Q: The target is the HTH hxlR-type domain-containing protein from Microbacterium sp. Leaf320, possibly just one domain of it. Target sequence: MVRDMLALTSDRWSLVVIHALAQGPVRFSHLMSDVTGVSHRMLTQTLRRLQRDGLVARTSYPESPPRVEDELTGLGASFSQPLDAMVRWTVTHQDAIEASRDRFDS
The binder is a 76-residue, three-helix minibinder. Starting sequence: PDPGETEEERKRRARKASVATLQRIFEAIEANQGDPAKRRMVRRLRVLQLQLLLAMFKSDYAAADRLIAQVDAVLA

In silico complex, binder last:
Amino acid sequence: MVRDMLALTSDRWSLVVIHALAQGPVRFSHLMSDVTGVSHRMLTQTLRRLQRDGLVARTSYPESPPRVEDELTGLGASFSQPLDAMVRWTVTHQDAIEASRDRFDS
Amino acid sequence: PDPGETEEERKRRARKASVATLQRIFEAIEANQGDPAKRRMVRRLRVLQLQLLLAMFKSDYAAADRLIAQVDAVLA
Repeated sequence: MVRDMLALTSDRWSLVVIHALAQGPVRFSHLMSDVTGVSHRMLTQTLRRLQRDGLVARTSYPESPPRVEDELTGLGASFSQPLDAMVRWTVTHQDAIEASRDRFDS
Repeated sequence: PDPGETEEERKRRARKASVATLQRIFEAIEANQGDPAKRRMVRRLRVLQLQLLLAMFKSDYAAADRLIAQVDAVLA
């Protein structure tokens, strides 16, 4: 189980979609336009996988026509925290890493 | 001195450009994440942010260059 979840977080589209949904619920068409490079097929498969794993919830609102949105569950949101930390760490420390590399290579 | 770029020089340049772009994204998100009118822009930036990070991890410099150009367009 833990191994399967780690494999999921290694998937290219799953992590991007989780990160994108951190801003709240979104319609499929808007997510399609915002996730650069994803095909309709890939986004559909990714969202189904995330729903199956309990990371995304799909809600249908009884409007005419019905409005359908995808959003992170509490579990899905907990995966978003390490993604934020990874980006922040990279940005914060890259100059120090490059300086260290320059000294080592000099 | 070689007028052609070495592979190592290309990698260093691509990493520097990618990190600079991640910083620009971070600042733009911080400035706009509290504005409901900017929610879609912030979501687009979050998508590009992670895609660029993943391209850097894979040393996929062509993808990184394309993603940087898309960040530029969003921030224009």
What does the site look like?

A: It is mostly helical, with greasy and charged patches side by side. The target's Leu15, Val16 and Ala20 form one greasy stretch, and its Met86, Val87 and Val91 another. Around them sit acidic residues (Asp34, Asp84, Glu98, Asp102) and basic ones (Arg12, Arg88, Arg101). Binder helices 1 and 2 make most of the contacts. Structures and binding outcomes alike are computed here, not measured, so whether any design really binds is unknown.

Q: The first round is R40E. Arg40, on binder helix 2, hydrogen-bonds the target's Ser33 and forms a salt bridge with its Asp34. Is it correct to say that this variant outperforms the parent sequence in binding the target?

A: Incorrect; predicted performance is on par, so Arg40 stays. Glu40 has no steady contact with the target. Nearby, binder Arg43 gives up its own salt bridge with Asp34 but gains side-chain hydrogen bonds to the backbone of the target's Gln23, Gly24 and Pro25. Those gains may offset the losses.

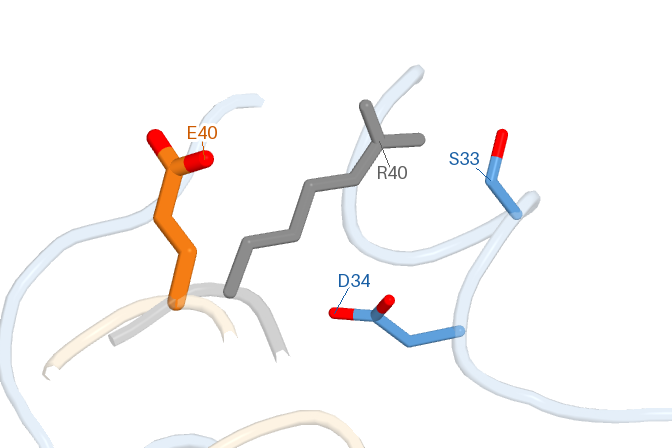
Close-up of R40E near the target's Ser33 and Asp34, with the old side chain in gray, the new one in orange and the target's residues in blue. Each close-up shows one of several predicted models, with close polar atoms joined by dashes; the discussion ignores those that don't recur across predictions.

Q: Now three replacements together: K58N, S59D and Q70K. Lys58, late in helix 2, sits close to the target's Arg12, a like charge. Ser59, in the loop after it, touches nothing steadily. Gln70, on helix 3, hydrogen-bonds and rests against the target's Thr36. Does the set cost us anything in binding to the target?

A: No, it is predicted to gain binding, and all three carry forward. Asn58 and Asp59 make no steady contact, while Lys70 keeps its place against Thr36 without the hydrogen bond. Removing the positive charge near Arg12 plausibly helps, but nothing here separates the three.

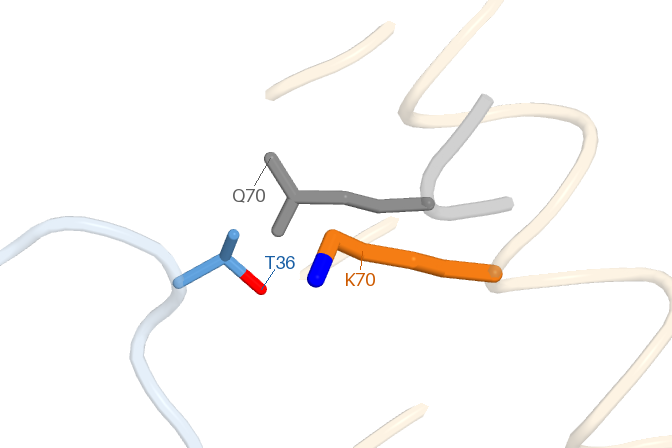
Close-up of Q70K beside the target's Thr36.

Q: Next is R46E. In the parent sequence, Arg46 on helix 2 hydrogen-bonds both the side chain and the backbone of the target's His19, and forms a salt bridge with its Asp84. Is this variant going to bind the target worse?

A: Yes, much worse by prediction, so Arg46 stays. The model finds no reliable placement for Glu46, so its contacts can't be read. The likely problem is charge: a negative side chain replaces a positive one near the acidic Asp84.

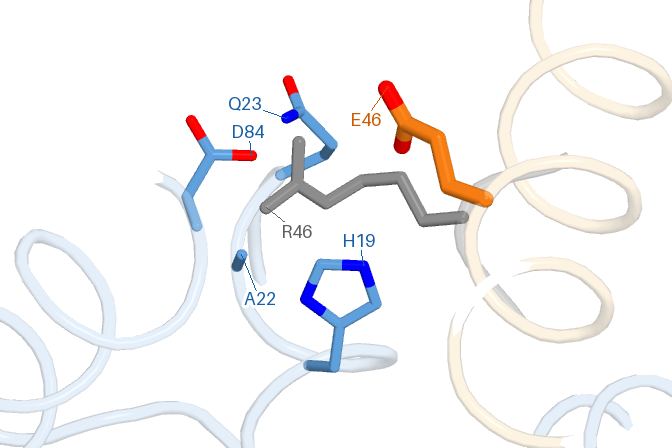
Close-up of R46E with the target's His19, Ala22, Gln23 and Asp84.

Q: M56L swaps one greasy side chain for another. Met56, on helix 2, lies against the target's Gln94. I only have budget for variants that improve binding. Does it qualify?

A: It qualifies; predicted binding goes up, and Leu56 joins the parent sequence. Leu56 itself only grazes the target's Thr90. Other binder residues pick up contacts: Val19 with Val91, Arg46 with Ala22, and Leu53 with Met86. The benefit may therefore be indirect, though the contacts don't settle it.

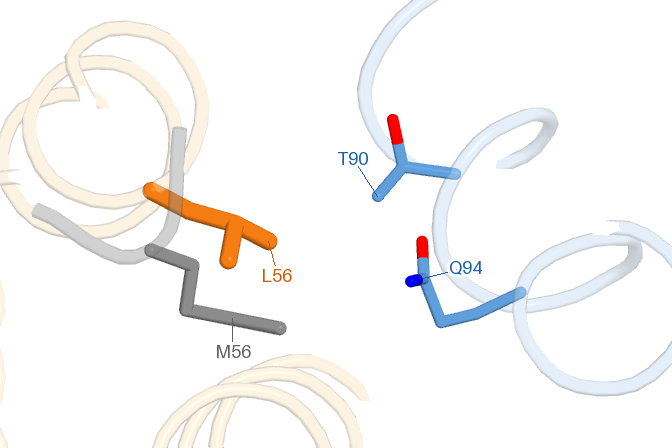
Close-up of M56L near the target's Thr90 and Gln94.

Q: R39K keeps the positive charge. Arg39, on helix 2, uses its side chain to hydrogen-bond the backbone of the target's Gln23 and Pro25. What's the effect on binding to the target?

A: Neutral, by prediction, and Arg39 is kept. Lys39 loses Pro25 but still reaches the backbone of Gln23, lies against that residue and adds a hydrogen bond from its own backbone. A similar charge doing a similar job probably explains the tie.

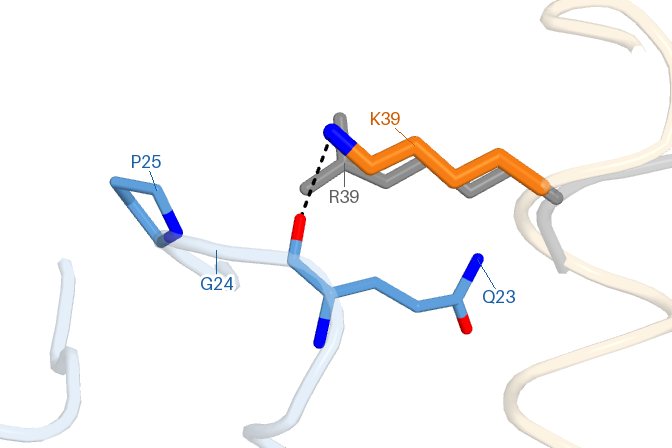
Close-up of R39K by the target's Gln23, Gly24 and Pro25.

Q: F26I trades an aromatic ring for a smaller, branched side chain. Phe26, on helix 1, rests on the target's Val87, Arg88 and Val91. Does the replacement strengthen how the binder holds onto the target?

A: Yes, it is predicted to strengthen binding, and Ile26 is carried forward. Ile26 keeps Val87 and Arg88 but gives up Val91. Fewer contacts don't explain a gain; perhaps the smaller side chain simply fits more easily.

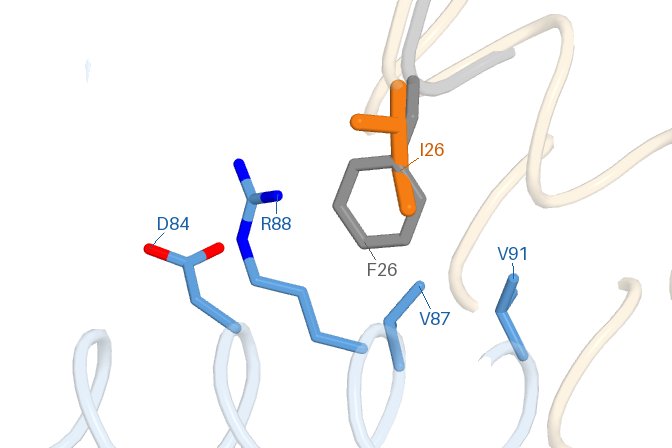
Close-up of F26I against the target's Asp84, Val87, Arg88 and Val91.

Q: This round combines E30R, R44K and L50Y. Glu30, on helix 1, forms a salt bridge with the target's Arg88. On helix 2, Arg44 lies along the target's Asp34, and Leu50 nestles among its Leu15, Val16 and His19. Is it correct to say that the triple variant outperforms the parent sequence?

A: Incorrect; it is predicted to underperform by a wide margin, and none of the three is kept. Arg30 has no steady contact, while Lys44 and Tyr50 touch the same target residues as before. Binder Arg46, however, loses its hydrogen bonds to His19. The bulkier, more polar Tyr50 may disturb that area, but the round can't assign blame.

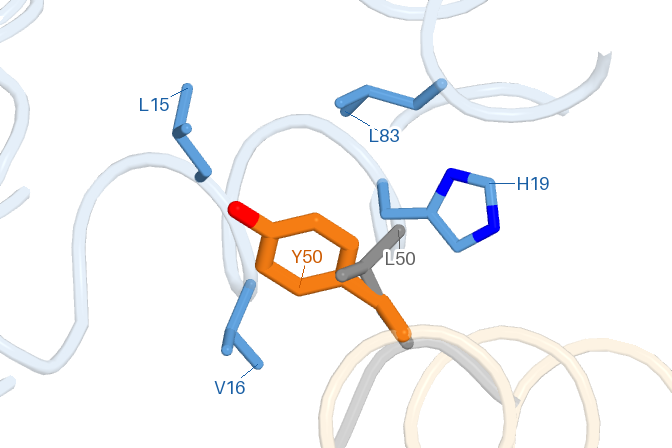
Close-up of L50Y among the target's Leu15, Val16, His19 and Leu83.

Q: V47L adds a little bulk. Val47, on helix 2, sits against the target's Val16, Ala20, Asp34 and Val35. Does it cost us anything in binding to the target?

A: Yes, some binding is predicted to be lost, so Val47 stays. Leu47 touches the same four residues, but binder Arg43 loses contact with Ala20 and Arg46 with Ala22. The extra size probably pushes on a spot that valine already fills.

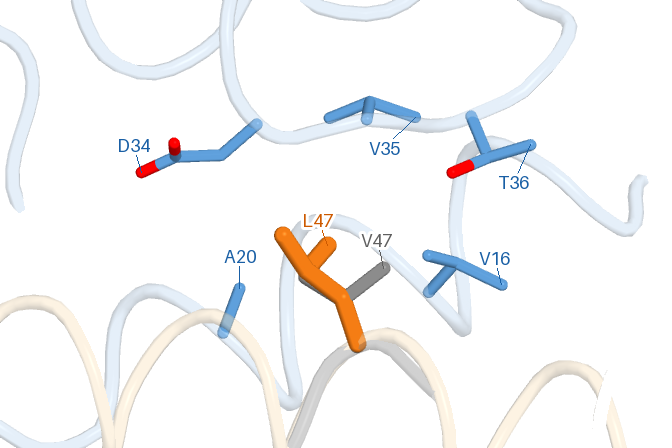
Close-up of V47L with the target's Val16, Ala20, Asp34, Val35 and Thr36.

Q: Q33K puts a positive charge in the loop between helices 1 and 2, where Gln33 only brushes the target's Gln23. Is this variant going to bind the target worse?

A: No, about equally by prediction; Gln33 is retained. Lys33 has no steady contact. With so little touching the target there before or after, a flat result is unsurprising.

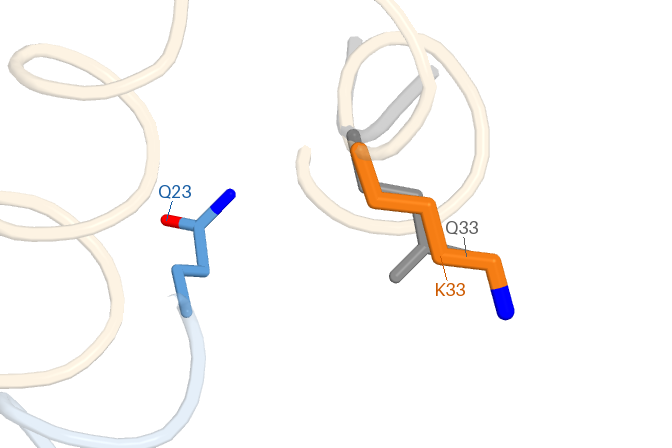
Close-up of Q33K near the target's Gln23.

Q: L22Q places a polar side chain where Leu22, on helix 1, rests on the target's Val91. I only have budget for variants that improve binding. Does it qualify?

A: It doesn't; predicted binding goes down sharply, and Leu22 remains. Gln22 still touches Val91, and binder Arg15 even gains a salt bridge with Asp102. But binder Ile26 loses both Val87 and Arg88, and binder Gln23 loses Val91. A polar group probably suits this greasy patch poorly.

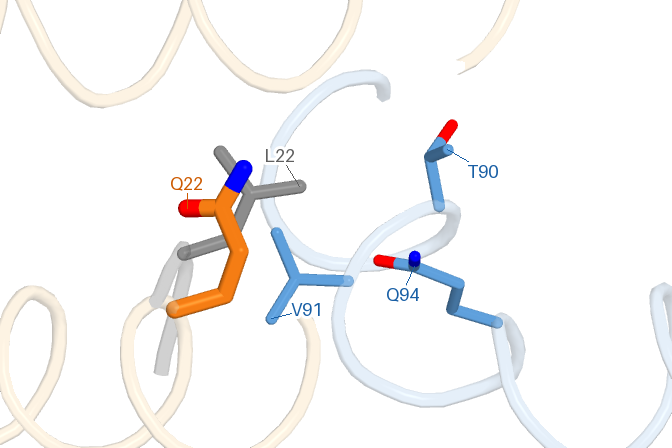
Close-up of L22Q beside the target's Thr90, Val91 and Gln94.

Q: Three replacements again: P1H, I26M and R46A. Pro1 touches nothing steadily, and Ile26 rests on the target's Val87 and Arg88. Arg46 has its His19 hydrogen bonds and Asp84 salt bridge, plus contact with Ala22. What's the effect on binding to the target?

A: Negative, by prediction, and the parent sequence is unchanged. His1 finds no steady contact, Met26 shifts to Val87 and Val91, and Ala46 touches only Gln23. Losing Arg46's charge and hydrogen bonds is a likely contributor, though the three changes came together.

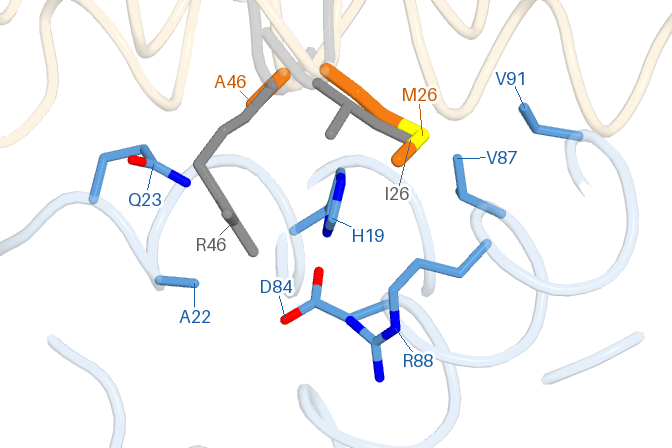
Close-up of I26M and R46A with the target's His19, Ala22, Gln23, Asp84, Val87, Arg88 and Val91.

Q: Now E30Y, R46N and Q51K. Glu30 has its salt bridge with the target's Arg88, and Arg46 its contacts with His19, Ala22 and Asp84. Gln51, on helix 2, touches Val16 and hydrogen-bonds the backbone of Thr36. Does the set strengthen how the binder holds onto the target?

A: No, binding is predicted to get much weaker, and all three are dropped. Tyr30 has no steady contact. Asn46 keeps only a touch on His19, while Lys51 holds its old contacts and adds a hydrogen bond to Thr36's side chain. The shorter, uncharged Asn46 can't replace the salt bridge to Asp84, which may be much of the trouble.

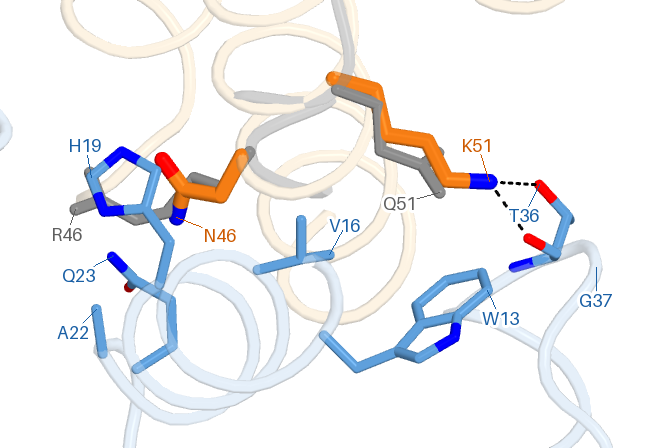
Close-up of R46N and Q51K among the target's Trp13, Val16, His19, Ala22, Gln23, Thr36 and Gly37.

Q: V42H swaps a greasy side chain for a polar, aromatic one. Val42, on helix 2, lies against the target's Gln23. Is it correct to say that this variant outperforms the parent sequence?

A: Incorrect; predicted performance is on par, and Val42 stays. His42 keeps the contact and adds a hydrogen bond to Gln23. The polar partner probably accommodates either side chain.

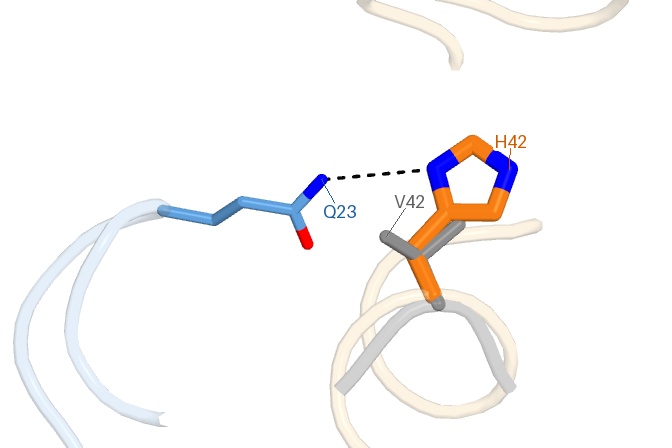
Close-up of V42H against the target's Gln23.

Q: E30L tests Glu30 alone, removing its salt bridge with the target's Arg88. Does it cost us anything in binding to the target?

A: No cost; predicted binding holds, though Glu30 remains in the parent sequence. Leu30 has no steady contact, and binder Arg39 gains a backbone hydrogen bond to Gln23. The salt bridge seems to contribute little overall.

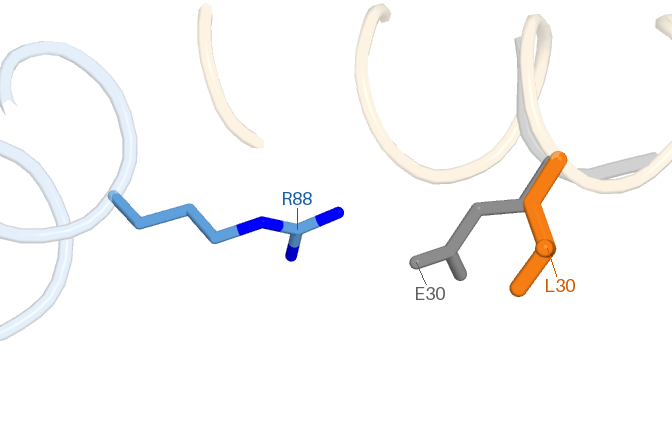
Close-up of E30L near the target's Arg88.

Q: Another helix 2 trio: V42I, R43Y and R46M. Val42 touches the target's Gln23. Arg43 contacts Ala20 and Val26 and forms a salt bridge with Asp34. Arg46 holds His19, Ala22 and Asp84. Is this variant going to bind the target worse?

A: Yes, worse by prediction, so all three positions revert. Ile42 keeps Gln23. Tyr43 gains contacts with His30, including a hydrogen bond to its backbone, and Met46 rests on His19 and Gln23. Two positive charges facing Asp34 and Asp84 are gone, a plausible cause, but the round doesn't isolate either.

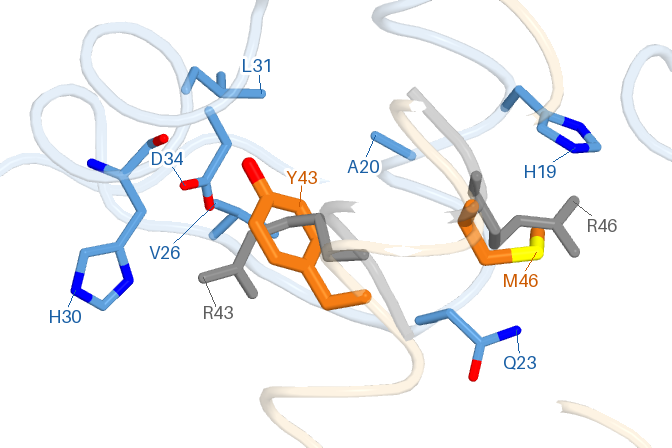
Close-up of R43Y and R46M with the target's His19, Ala20, Gln23, Val26, His30, Leu31 and Asp34.

Q: R46I changes Arg46 alone, putting a greasy side chain where the hydrogen bonds to His19 and the salt bridge with Asp84 were. I only have budget for variants that improve binding. Does it qualify?

A: It doesn't; predicted binding drops steeply, and Arg46 stays. Ile46 touches His19 and Gln23 but replaces none of the polar contacts. Losing the charge opposite Asp84 is the likeliest reason.

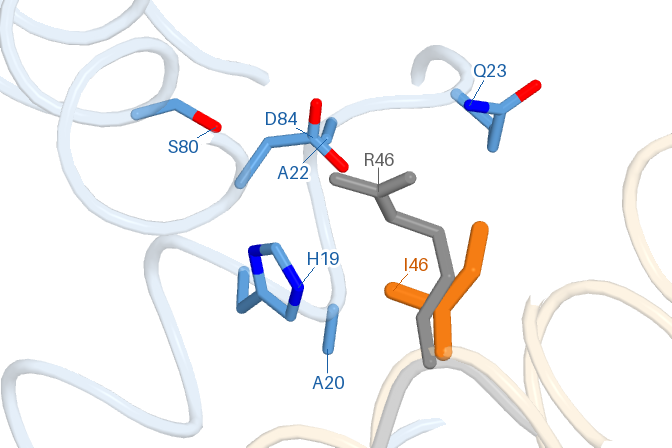
Close-up of R46I near the target's His19, Ala20, Ala22, Gln23, Ser80 and Asp84.

Q: R39N returns to position 39. In the current parent sequence, Arg39 only grazes the target's Gln23. What's the effect on binding to the target?

A: Neutral, by prediction, so Arg39 is kept. Asn39 hydrogen-bonds Gln23 through both its backbone and its side chain, while binder Phe57 loses Met86. The gain and the loss may cancel.

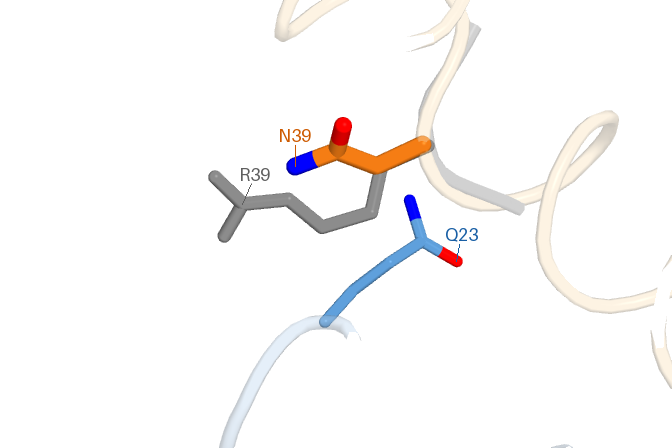
Close-up of R39N beside the target's Gln23.

Q: Which design stands as the best overall, and what has changed in it?

A: It is the parent sequence carrying F26I, M56L, K58N, S59D and Q70K, and it is predicted to bind far better than the starting design. Final sequence: PDPGETEEERKRRARKASVATLQRIIEAIEANQGDPAKRRMVRRLRVLQLQLLLALFNDDYAAADRLIAKVDAVLA

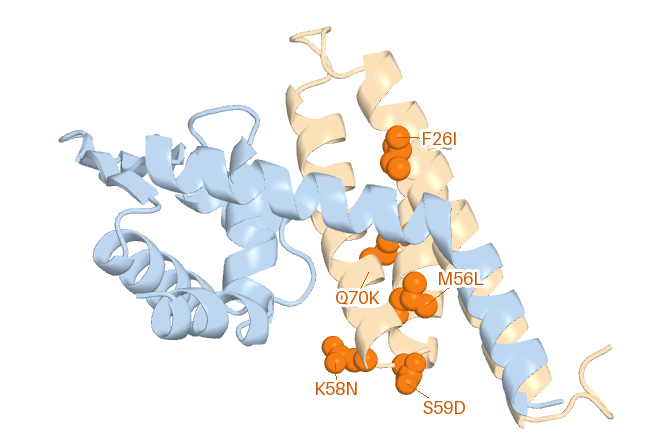
The whole final complex, with the target in pale blue, the binder in pale orange and the side chains that differ from the start as orange spheres.

Q: So what does this target want from a binder?

A: The predictions favor a positive, hydrogen-bonding arginine at binder position 46, facing the target's His19 and Asp84. Glutamate or isoleucine there, each tried alone, is predicted to cost a great deal, and the sets containing alanine, asparagine or methionine also fall.

Greasy contacts need the right size as well as the right character. Leucine is favored over glutamine at 22, valine over leucine at 47, isoleucine over phenylalanine at 26, and leucine over methionine at 56. Leu50 and Arg43 are best left alone, with less certainty, since they changed only in company. The gain from Asn58, Asp59 and Lys70 likewise belongs to the set.

Positions 30, 33, 39, 40 and 42 each tolerate at least one replacement with little predicted change, so a visible salt bridge or hydrogen bond isn't always worth much. What to avoid is clearer: losing the positive charge near Asp84, putting a polar group against Val91, or adding bulk where valine already fits.